The target was a PUM-HD domain-containing protein from Aegilops tauschii subsp. strangulata.

Target sequence: KRKPNYNLEKELAVLWEKMRCRDVNKENRSKLVTEALRKMDGKYFEIAGSHVTARVLQTCVKWCSQPERDAVFVALQPHLLHLSRKKYAVFLVKKLIKLATKKQLALFISSLHGHVASLLRHTIGAAG

Starting nanobody, numbered sequentially along its chain, as is the target: QVQLVESGGGLVQVGGSLRLSCVVSGSDISDHDMGWYRQAPGKRREMVADISDEGFPFYAGSVKGRFTISRDNAKKTSYLQMNNVKPEDTGVYYCRLFASTSYWGQGTQVTVSS

Folding the sequences together gives this model.
């Protein structure tokens, strides 16, 4: 069968709903986020354009640890320009910019060749 | 103290439209996702629609193409526009704010009559 990522998307949607349950505590949420990120490892670019997986990944980036967020940034950095032009993945790029360290933001600007200035002004507001 | 108040529910005919509102007090909403859930009699509460702090909408398959979620951060409000409603859309609709903990409204009843 050639429906790549169908099963992965279903599994991620289940994890996404669990991590958002009102009774989940921070520790258990972190475990669910880590599990979701592990399932996406090695596939971030391939799946970042899907409505389901882009939304799950955006949520994970918000709640993951800084080392986990750094790993996602590294994995997606070579693809940020392409992703910024996608209907769903652009939201993930905006979230990554919002949460970026100063070092990561500098790398982002460098990799996007100036076309990102309007996106950055819209997302970030004031630079530190 | 954070409070969410849903409004706009009521009786609506099959194929009709209804707009729900959820006003949040006691907190800013700009950095928080918001969602709409519903619970039909005898069923579990289910997600209907969700919108990220960035405005990224997500819909349950049963309502995709018929419902539209939106937000107005200045008014601390989320909206659920329900079009082409069906009998299976009947239930209590709850608004949810994803802050440090989840906050819920008390719900507003939507009843779809044939």
């Amino acid at each position: 069968k050639r429906k790549p990522n169908y099963n992965l998307e279903k599994e991620l949607a289940v994890l996404w709903e669990k991590m958002r349950c009102r009774d989940v505590n921070k520790e258990n949420r972190s475990k669910l986020v880590t599990e979701a990120l592990r399932k996406m490892d090695g596939k971030y670019f391939e799946i970042a354009g899907s409505h389901v997986t882009a939304r799950v990944l955006q949520t994970c980036v918000k709640w993951c640890s800084q080392p986990e967020r750094d790993a996602v940034f590294v994995a997606l950095q070579p693809h940020l320009l392409h992703l910024s032009r996608k209907k769903y993945a652009v939201f993930l790029v905006k979230k990554l910019i919002k949460l970026a360290t100063k070092k990561q933001l500098a790398l982002f600007i460098s990799s996007l060749h100036g076309h990102v200035a309007s996106l950055l002004r819209h997302t970030i507001g004031a630079a530190g | 103290q954070v409070q969410l108040v849903e409004s706009g529910g009521g009786l609506v005919q099959v194929g009709g439209s209804l707009r729900l509102s959820c006003v949040v007090s006691g907190s800013d909403i700009s950095d928080h996702d918001m969602g709409w859930y519903r619970q039909a009699p005898g069923k579990r509460r289910e997600m209907v629609a969700d919108i990220s702090d960035e405005g990224f909408p997500f819909y349950a398959g049963s309502v995709k193409g018929r419902f539209t979620i939106s937000r107005d951060n200045a008014k601390k409000t989320s909206y659920l526009q329900m079009n082409n409603v069906k009998p299976e859309d009947t239930g209590v609709y709850y608004c949810r704010l994803f802050a440090s903990t989840s906050y819920w409204g008390q719900g507003t009843q939507v009843t779809v009559s044939s």

Nothing was measured in a laboratory: the structures were predicted, and each effect was judged by a computed score for the interface.

The first trial made the substitution F56L in the binder's CDR2, and predicted affinity was essentially unchanged. A branched aliphatic side chain had replaced an aromatic ring, but neither version could be placed on the target with confidence, so there were no reliable contacts to compare. The starting design remained the baseline.

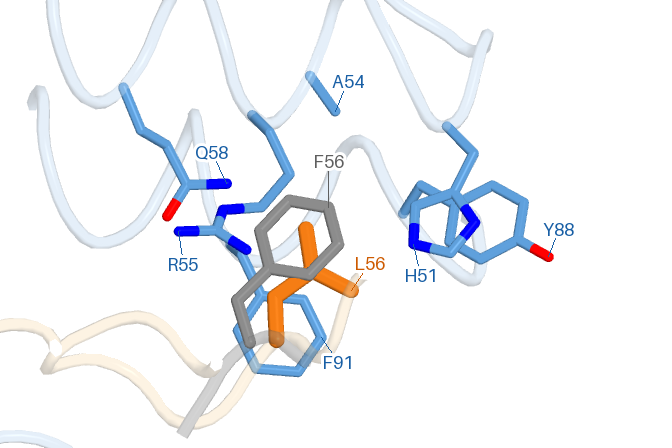
F56L is shown with target His51, Arg55, Tyr88 and Phe91, with the old side chain in gray, the new one in orange and the target's residues in blue. Dashes in these pictures mark polar contacts in a single prediction; the text counts only contacts that most of the models share.

With D50S, also in CDR2, the modelled interface deteriorated. Serine kept a small polar group at this position but gave up the negative charge. That charge may have been useful against a target rich in lysine and arginine, although the binding mode was still too uncertain to identify a partner. Asp50 was retained.

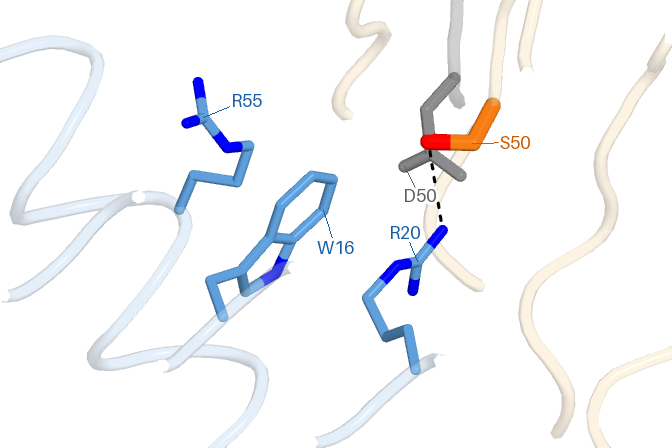
D50S is shown with target Trp16, Arg20 and Arg55.

The pair F56Y+R96W was inferior by the score. It added a hydroxyl to the CDR2 ring and exchanged a positive charge in CDR3 for a bulky indole. With no dependable placement before or after, and two substitutions made together, the loss could not be assigned to either. Both were dropped.

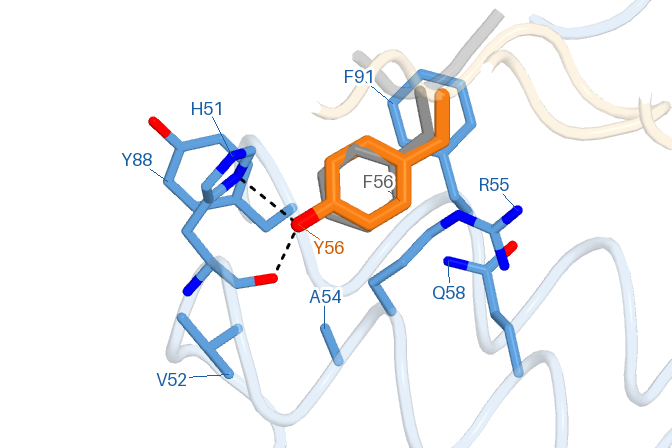
F56Y is shown with target His51, Arg55, Gln58, Tyr88 and Phe91.

E54L, in CDR2, gave a higher predicted affinity and became the baseline. The nanobody now took up a defined position, with its Leu54 lying against Lys94 and Lys95 on a target helix. Removing an acid beside two lysines might seem unpromising, but lysine carries its charge at the end of a long hydrocarbon chain. Leucine probably made use of that nonpolar surface.

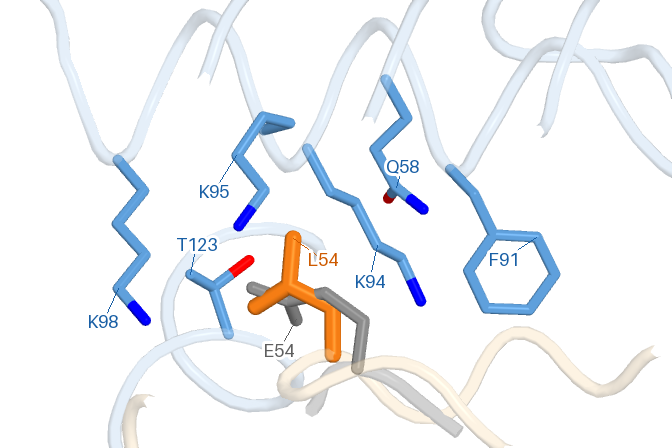
E54L is shown with target Phe91, Lys94, Lys95 and Lys98.

When F58L was added in the same loop, the modelled interface improved greatly. Leu58 touched the same target residues as the phenylalanine had: Trp16, His51 and Val52. The differences appeared elsewhere. In CDR3, Thr101 gained a hydrogen bond to the backbone of Arg22 in a target loop, and Ser102 settled against that arginine, while Asp33 in CDR1 lost a salt bridge to target Lys62. The smaller side chain may have let the whole nanobody seat more comfortably. The baseline now carried E54L+F58L.

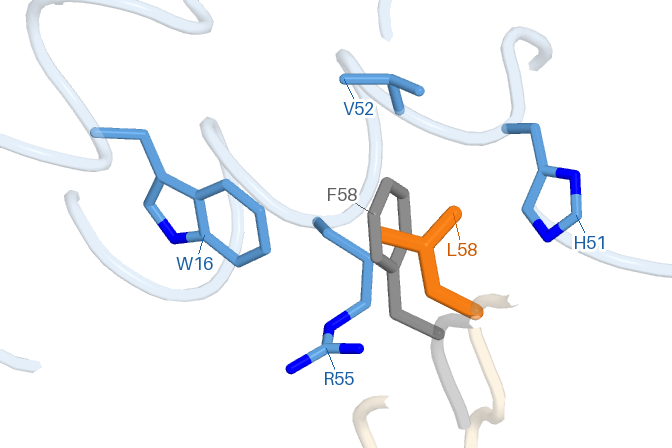
F58L is shown with target Trp16, His51, Val52 and Arg55.

The next trial, L54I, lowered predicted affinity. Isoleucine kept the contacts with target Lys94 and Lys95 and added Gln58, Phe91 and Thr123, and the binder's Leu58 also reached target Arg55. This wider set of contacts did not explain the loss. Isoleucine branches closer to the backbone than leucine does, which may have suited the loop less well. Leu54 stayed.

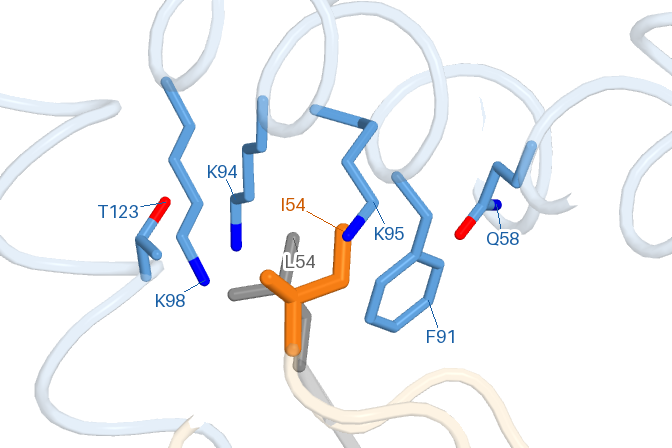
L54I is shown with target Gln58, Phe91, Lys94, Lys95 and Thr123.

At the neighbouring position, G55W proved inferior by the score. The binder's Gly55 had only grazed target Phe91, whereas tryptophan rested on Ala126, near the end of the target chain. A contact with so small a side chain may have been too little return for accommodating an indole in the loop. The glycine was kept.

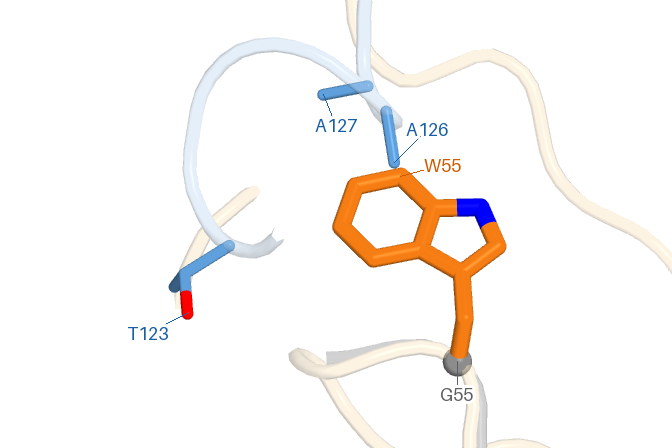
G55W is shown with target Thr123, Ala126 and Ala127.

Two CDR2 substitutions, S52N+F56M, together made predicted affinity much higher. Ser52 had scarcely reached target Arg55, but Asn52 lay against it and formed a hydrogen bond to Gln58. Met56 gave up the phenylalanine's contacts with target Ala54 and Gln58, while keeping those with His51, Arg55, Tyr88 and Phe91 and the hydrogen bond from its own backbone to Arg55. The binder's Leu54 also gained a contact with Phe91, and Leu58 one with Arg55.

A longer polar side chain and a more flexible nonpolar one plausibly let the loop fit more closely, although their separate contributions were not isolated. Both joined the baseline.

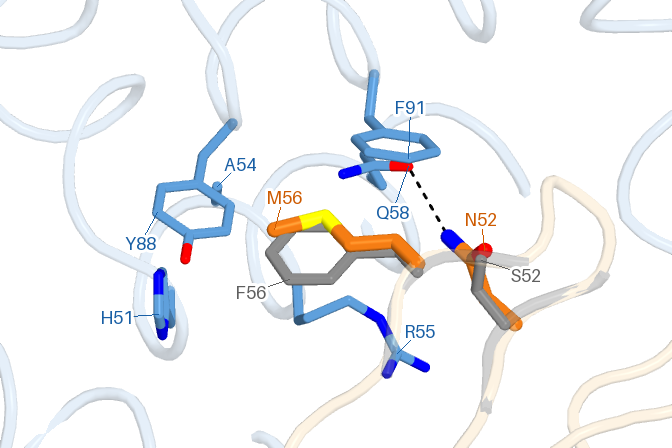
F56M and S52N are shown with target His51, Arg55, Gln58, Tyr88 and Phe91.

In CDR3, F98Q made no appreciable difference to the score. Glutamine lay against target Arg20, as phenylalanine had, and also touched Trp63. The binder's Met47 and Asp50 gained contacts with target Trp16, but Asp33 lost its salt bridge to Arg20, and Arg96 came close to the like charge of that same arginine. These gains and losses may have cancelled. An aromatic ring did not appear essential here, but the baseline kept Phe98.

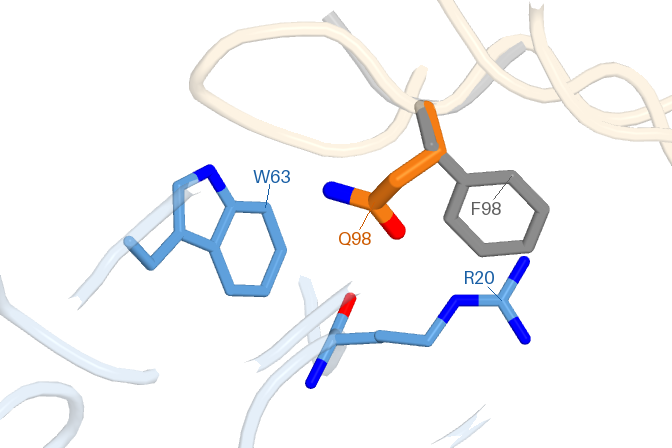
F98Q is shown with target Arg20 and Trp63.

After D33Q in CDR1, the modelled interface deteriorated sharply. Asp33 had formed salt bridges with both Arg20 and Arg55 of the target, and with glutamine in its place the complex could no longer be predicted with confidence. A neutral, longer side chain apparently could not replace a carboxylate shared by two arginines. The substitution was discarded.

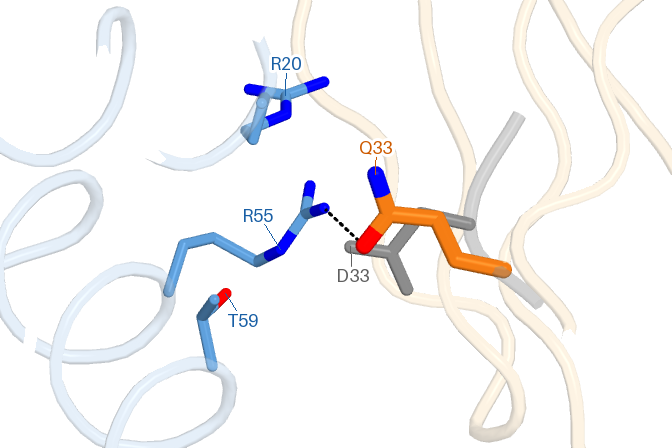
D33Q is shown with target Arg20, Arg55 and Thr59.

Predicted affinity with D53S was lower than that of the baseline. This CDR2 aspartate had paired with target Lys95 and Lys98, and the short, uncharged serine hardly reached either. The binder's Leu58 lost its contact with target Arg55, and Thr101 exchanged its hydrogen bond to the Arg22 backbone for simple packing, while Met56 gained a contact with target Ala54. The missing salt bridges were the likeliest cause of the decline, and Asp53 was retained.

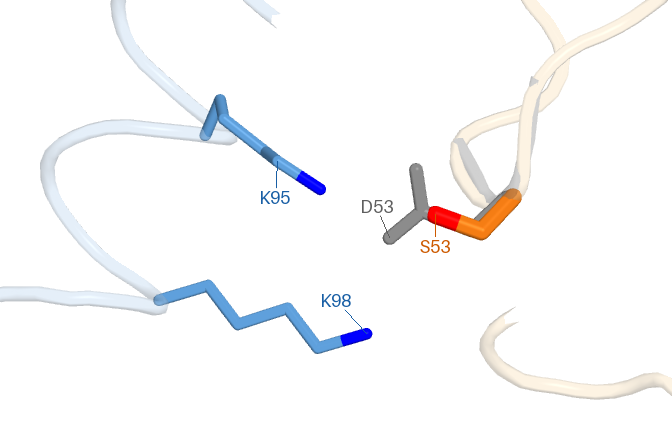
D53S is shown with target Lys95 and Lys98.

The combination P57Q+S102M left the modelled interface about as good as before. In CDR2, position 57 merely brushed target Arg55 as either proline or glutamine. In CDR3, Met102 extended the serine's contact with target Arg22 to include Arg20 and Trp63. However, the binder's Arg96 lost its salt bridge to target Glu17, and Thr101 lost its hydrogen bond to Arg22. Added packing may have offset the lost polar interactions, and neither substitution was carried forward.

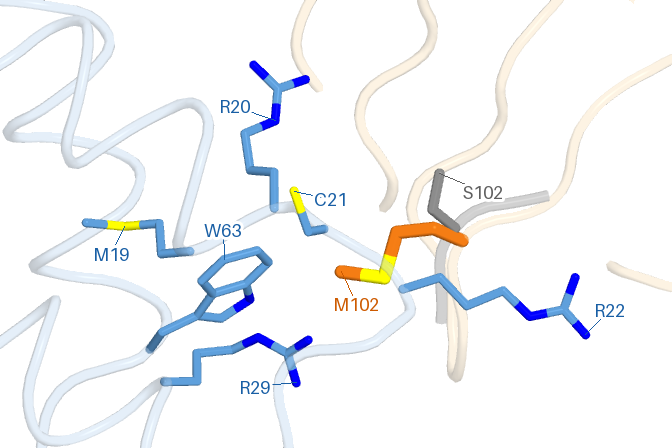
S102M is shown with target Arg20, Arg22 and Trp63.

I51L+G55N, both in CDR2, scored about level with the baseline. Position 51 remained in marginal contact with target Arg55, and position 55 with Phe91, while the binder's Leu58 lost its contact with Arg55. Both substituted positions seemed peripheral to recognition. The tolerance of asparagine in this pair also suggested that the earlier difficulty with Trp55 came from its bulk, more than from any strict need for glycine. The baseline was unchanged.

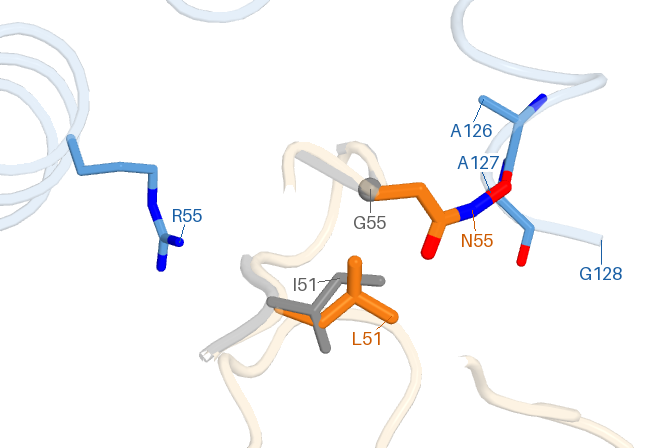
G55N and I51L are shown with target Arg55, Ala126 and Ala127.

A further trial, D53N, was far inferior by the score. Asparagine has nearly the shape of aspartate but no charge, and a hydrogen bond to target Lys95 was all that remained of the salt bridges to Lys95 and Lys98. In CDR3, Thr101 lost its hydrogen bond to target Arg22, and Ser102 lost its packing there. Taken with the serine result, this pointed to the negative charge as the important property of Asp53, which stayed in place.

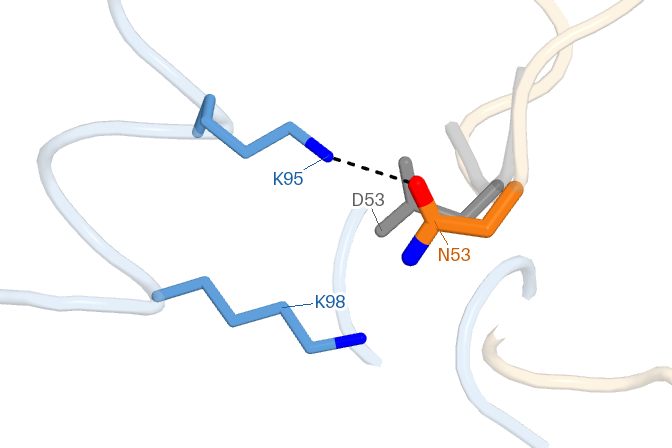
D53N is shown with target Lys95 and Lys98.

Next door, L54D reduced predicted affinity. In this baseline Leu54 nestled among target Phe91, Lys94, Lys95 and Thr123, and aspartate traded that packing for a salt bridge to Lys95. The binder's Asp53 gained a salt bridge to target Lys62, but both it and Asp31 lost theirs to Lys98, and Thr101 lost its hydrogen bond to Arg22. The extra acid seemed to rearrange the charge pairs at the cost of nonpolar contact. Leucine, now preferred to both acidic residues, was kept.

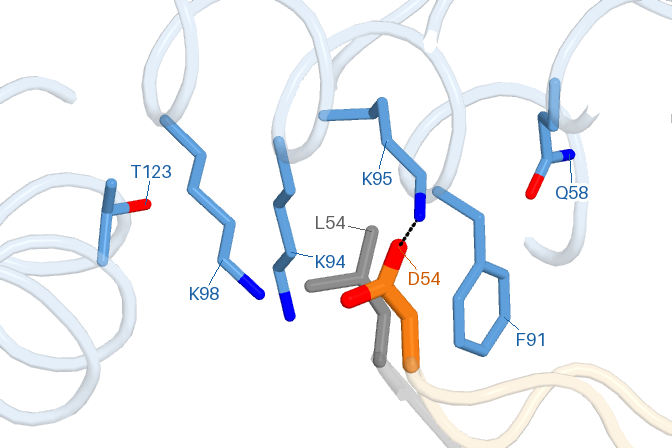
L54D is shown with target Phe91, Lys94, Lys95, Lys98 and Thr123.

S30L, in CDR1, had no clear effect on predicted affinity. Serine had made no consistent contact with the target, and leucine only skimmed Lys98, while the binder's Met56 lost its contact with target Tyr88. The position probably lay too far out for a larger nonpolar side chain to help, and the substitution was not adopted.

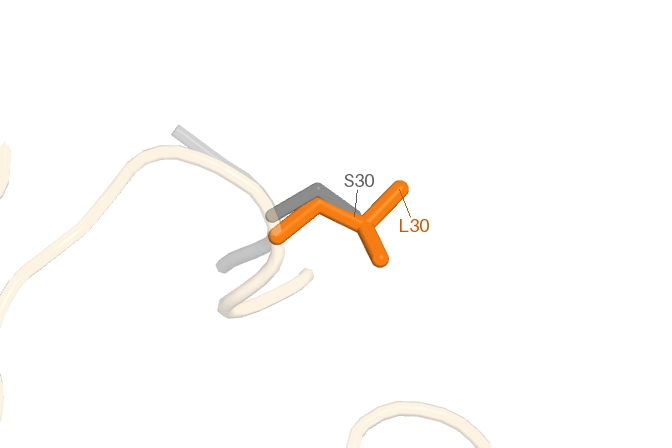
S30L is shown, with no target residue close enough to be drawn.

With M56W in CDR2, the modelled interface deteriorated markedly. Tryptophan kept the backbone hydrogen bond to target Arg55 and the packing with Arg55, Tyr88 and Phe91. It lost His51 but added Ala54, Gln58 and Leu92. Other binder residues fared poorly: Asn52 no longer packed against Arg55, Leu54 left Phe91, and Asp33 lost its salt bridge to Arg20. The large, rigid indole probably made room for itself at their expense, and Met56 was retained.

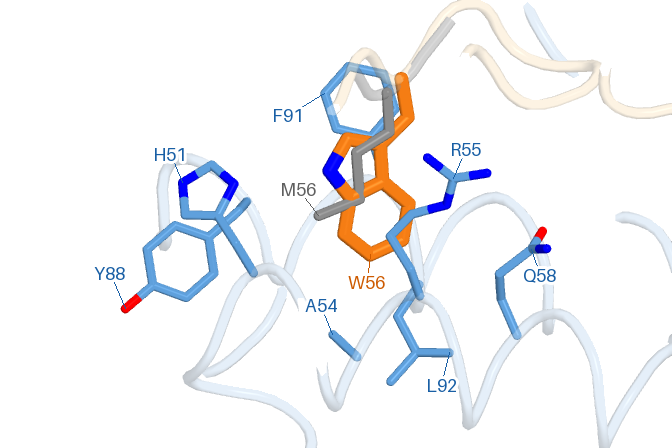
M56W is shown with target His51, Arg55, Gln58, Tyr88, Phe91 and Leu92.

The best design overall was therefore the baseline carrying S52N+E54L+F56M+F58L, all in CDR2. It was far superior to the starting nanobody by the score, and its interface was predicted with confidence.

Final sequence: QVQLVESGGGLVQVGGSLRLSCVVSGSDISDHDMGWYRQAPGKRREMVADINDLGMPLYAGSVKGRFTISRDNAKKTSYLQMNNVKPEDTGVYYCRLFASTSYWGQGTQVTVSS

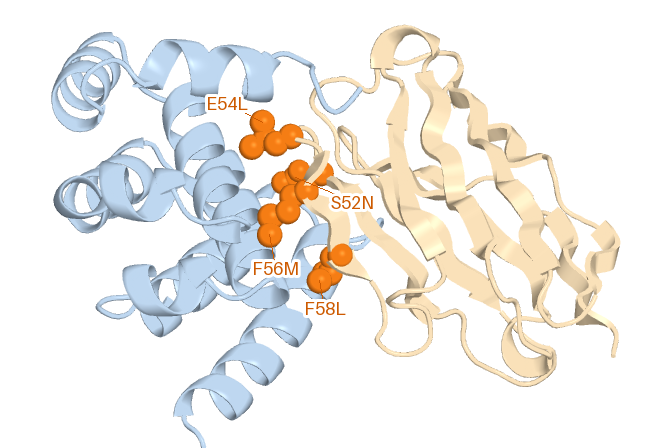
The whole final complex is shown with the target in pale blue, the binder in pale orange and the side chains that differ from the start as orange spheres.

Against this largely helical, positively charged surface, the predictions favored acidic side chains at particular binder positions. Asp33 and Asp50 each paired with target Arg20 and Arg55, and Asp53 paired with Lys95 and Lys98. Every neutral replacement tried at these three positions lowered predicted affinity. Asp31 added another salt bridge to Lys98, although it was never varied.

Alongside those charges, the predictions favored medium-sized aliphatic side chains in CDR2: Leu54 against target Phe91, Thr123 and the stems of Lys94 and Lys95, and Leu58 against Trp16, His51, Val52 and Arg55. The best design also placed Met56 among target His51, Arg55, Tyr88 and Phe91, with Asn52 hydrogen-bonded to Gln58, a combination supported only as a pair. CDR3 contacted target Glu17, Arg20 and Arg22 but appeared more tolerant at positions 98 and 102, as did the peripheral positions 30, 51 and 57.

The predictions argued against removing the charge at 33, 50 or 53, placing an acid or isoleucine at 54, keeping phenylalanine at 58, and introducing tryptophan at 55 or 56. They favored side chains that fitted their own sites while leaving the surrounding interactions intact, even when an alternative touched more of the target.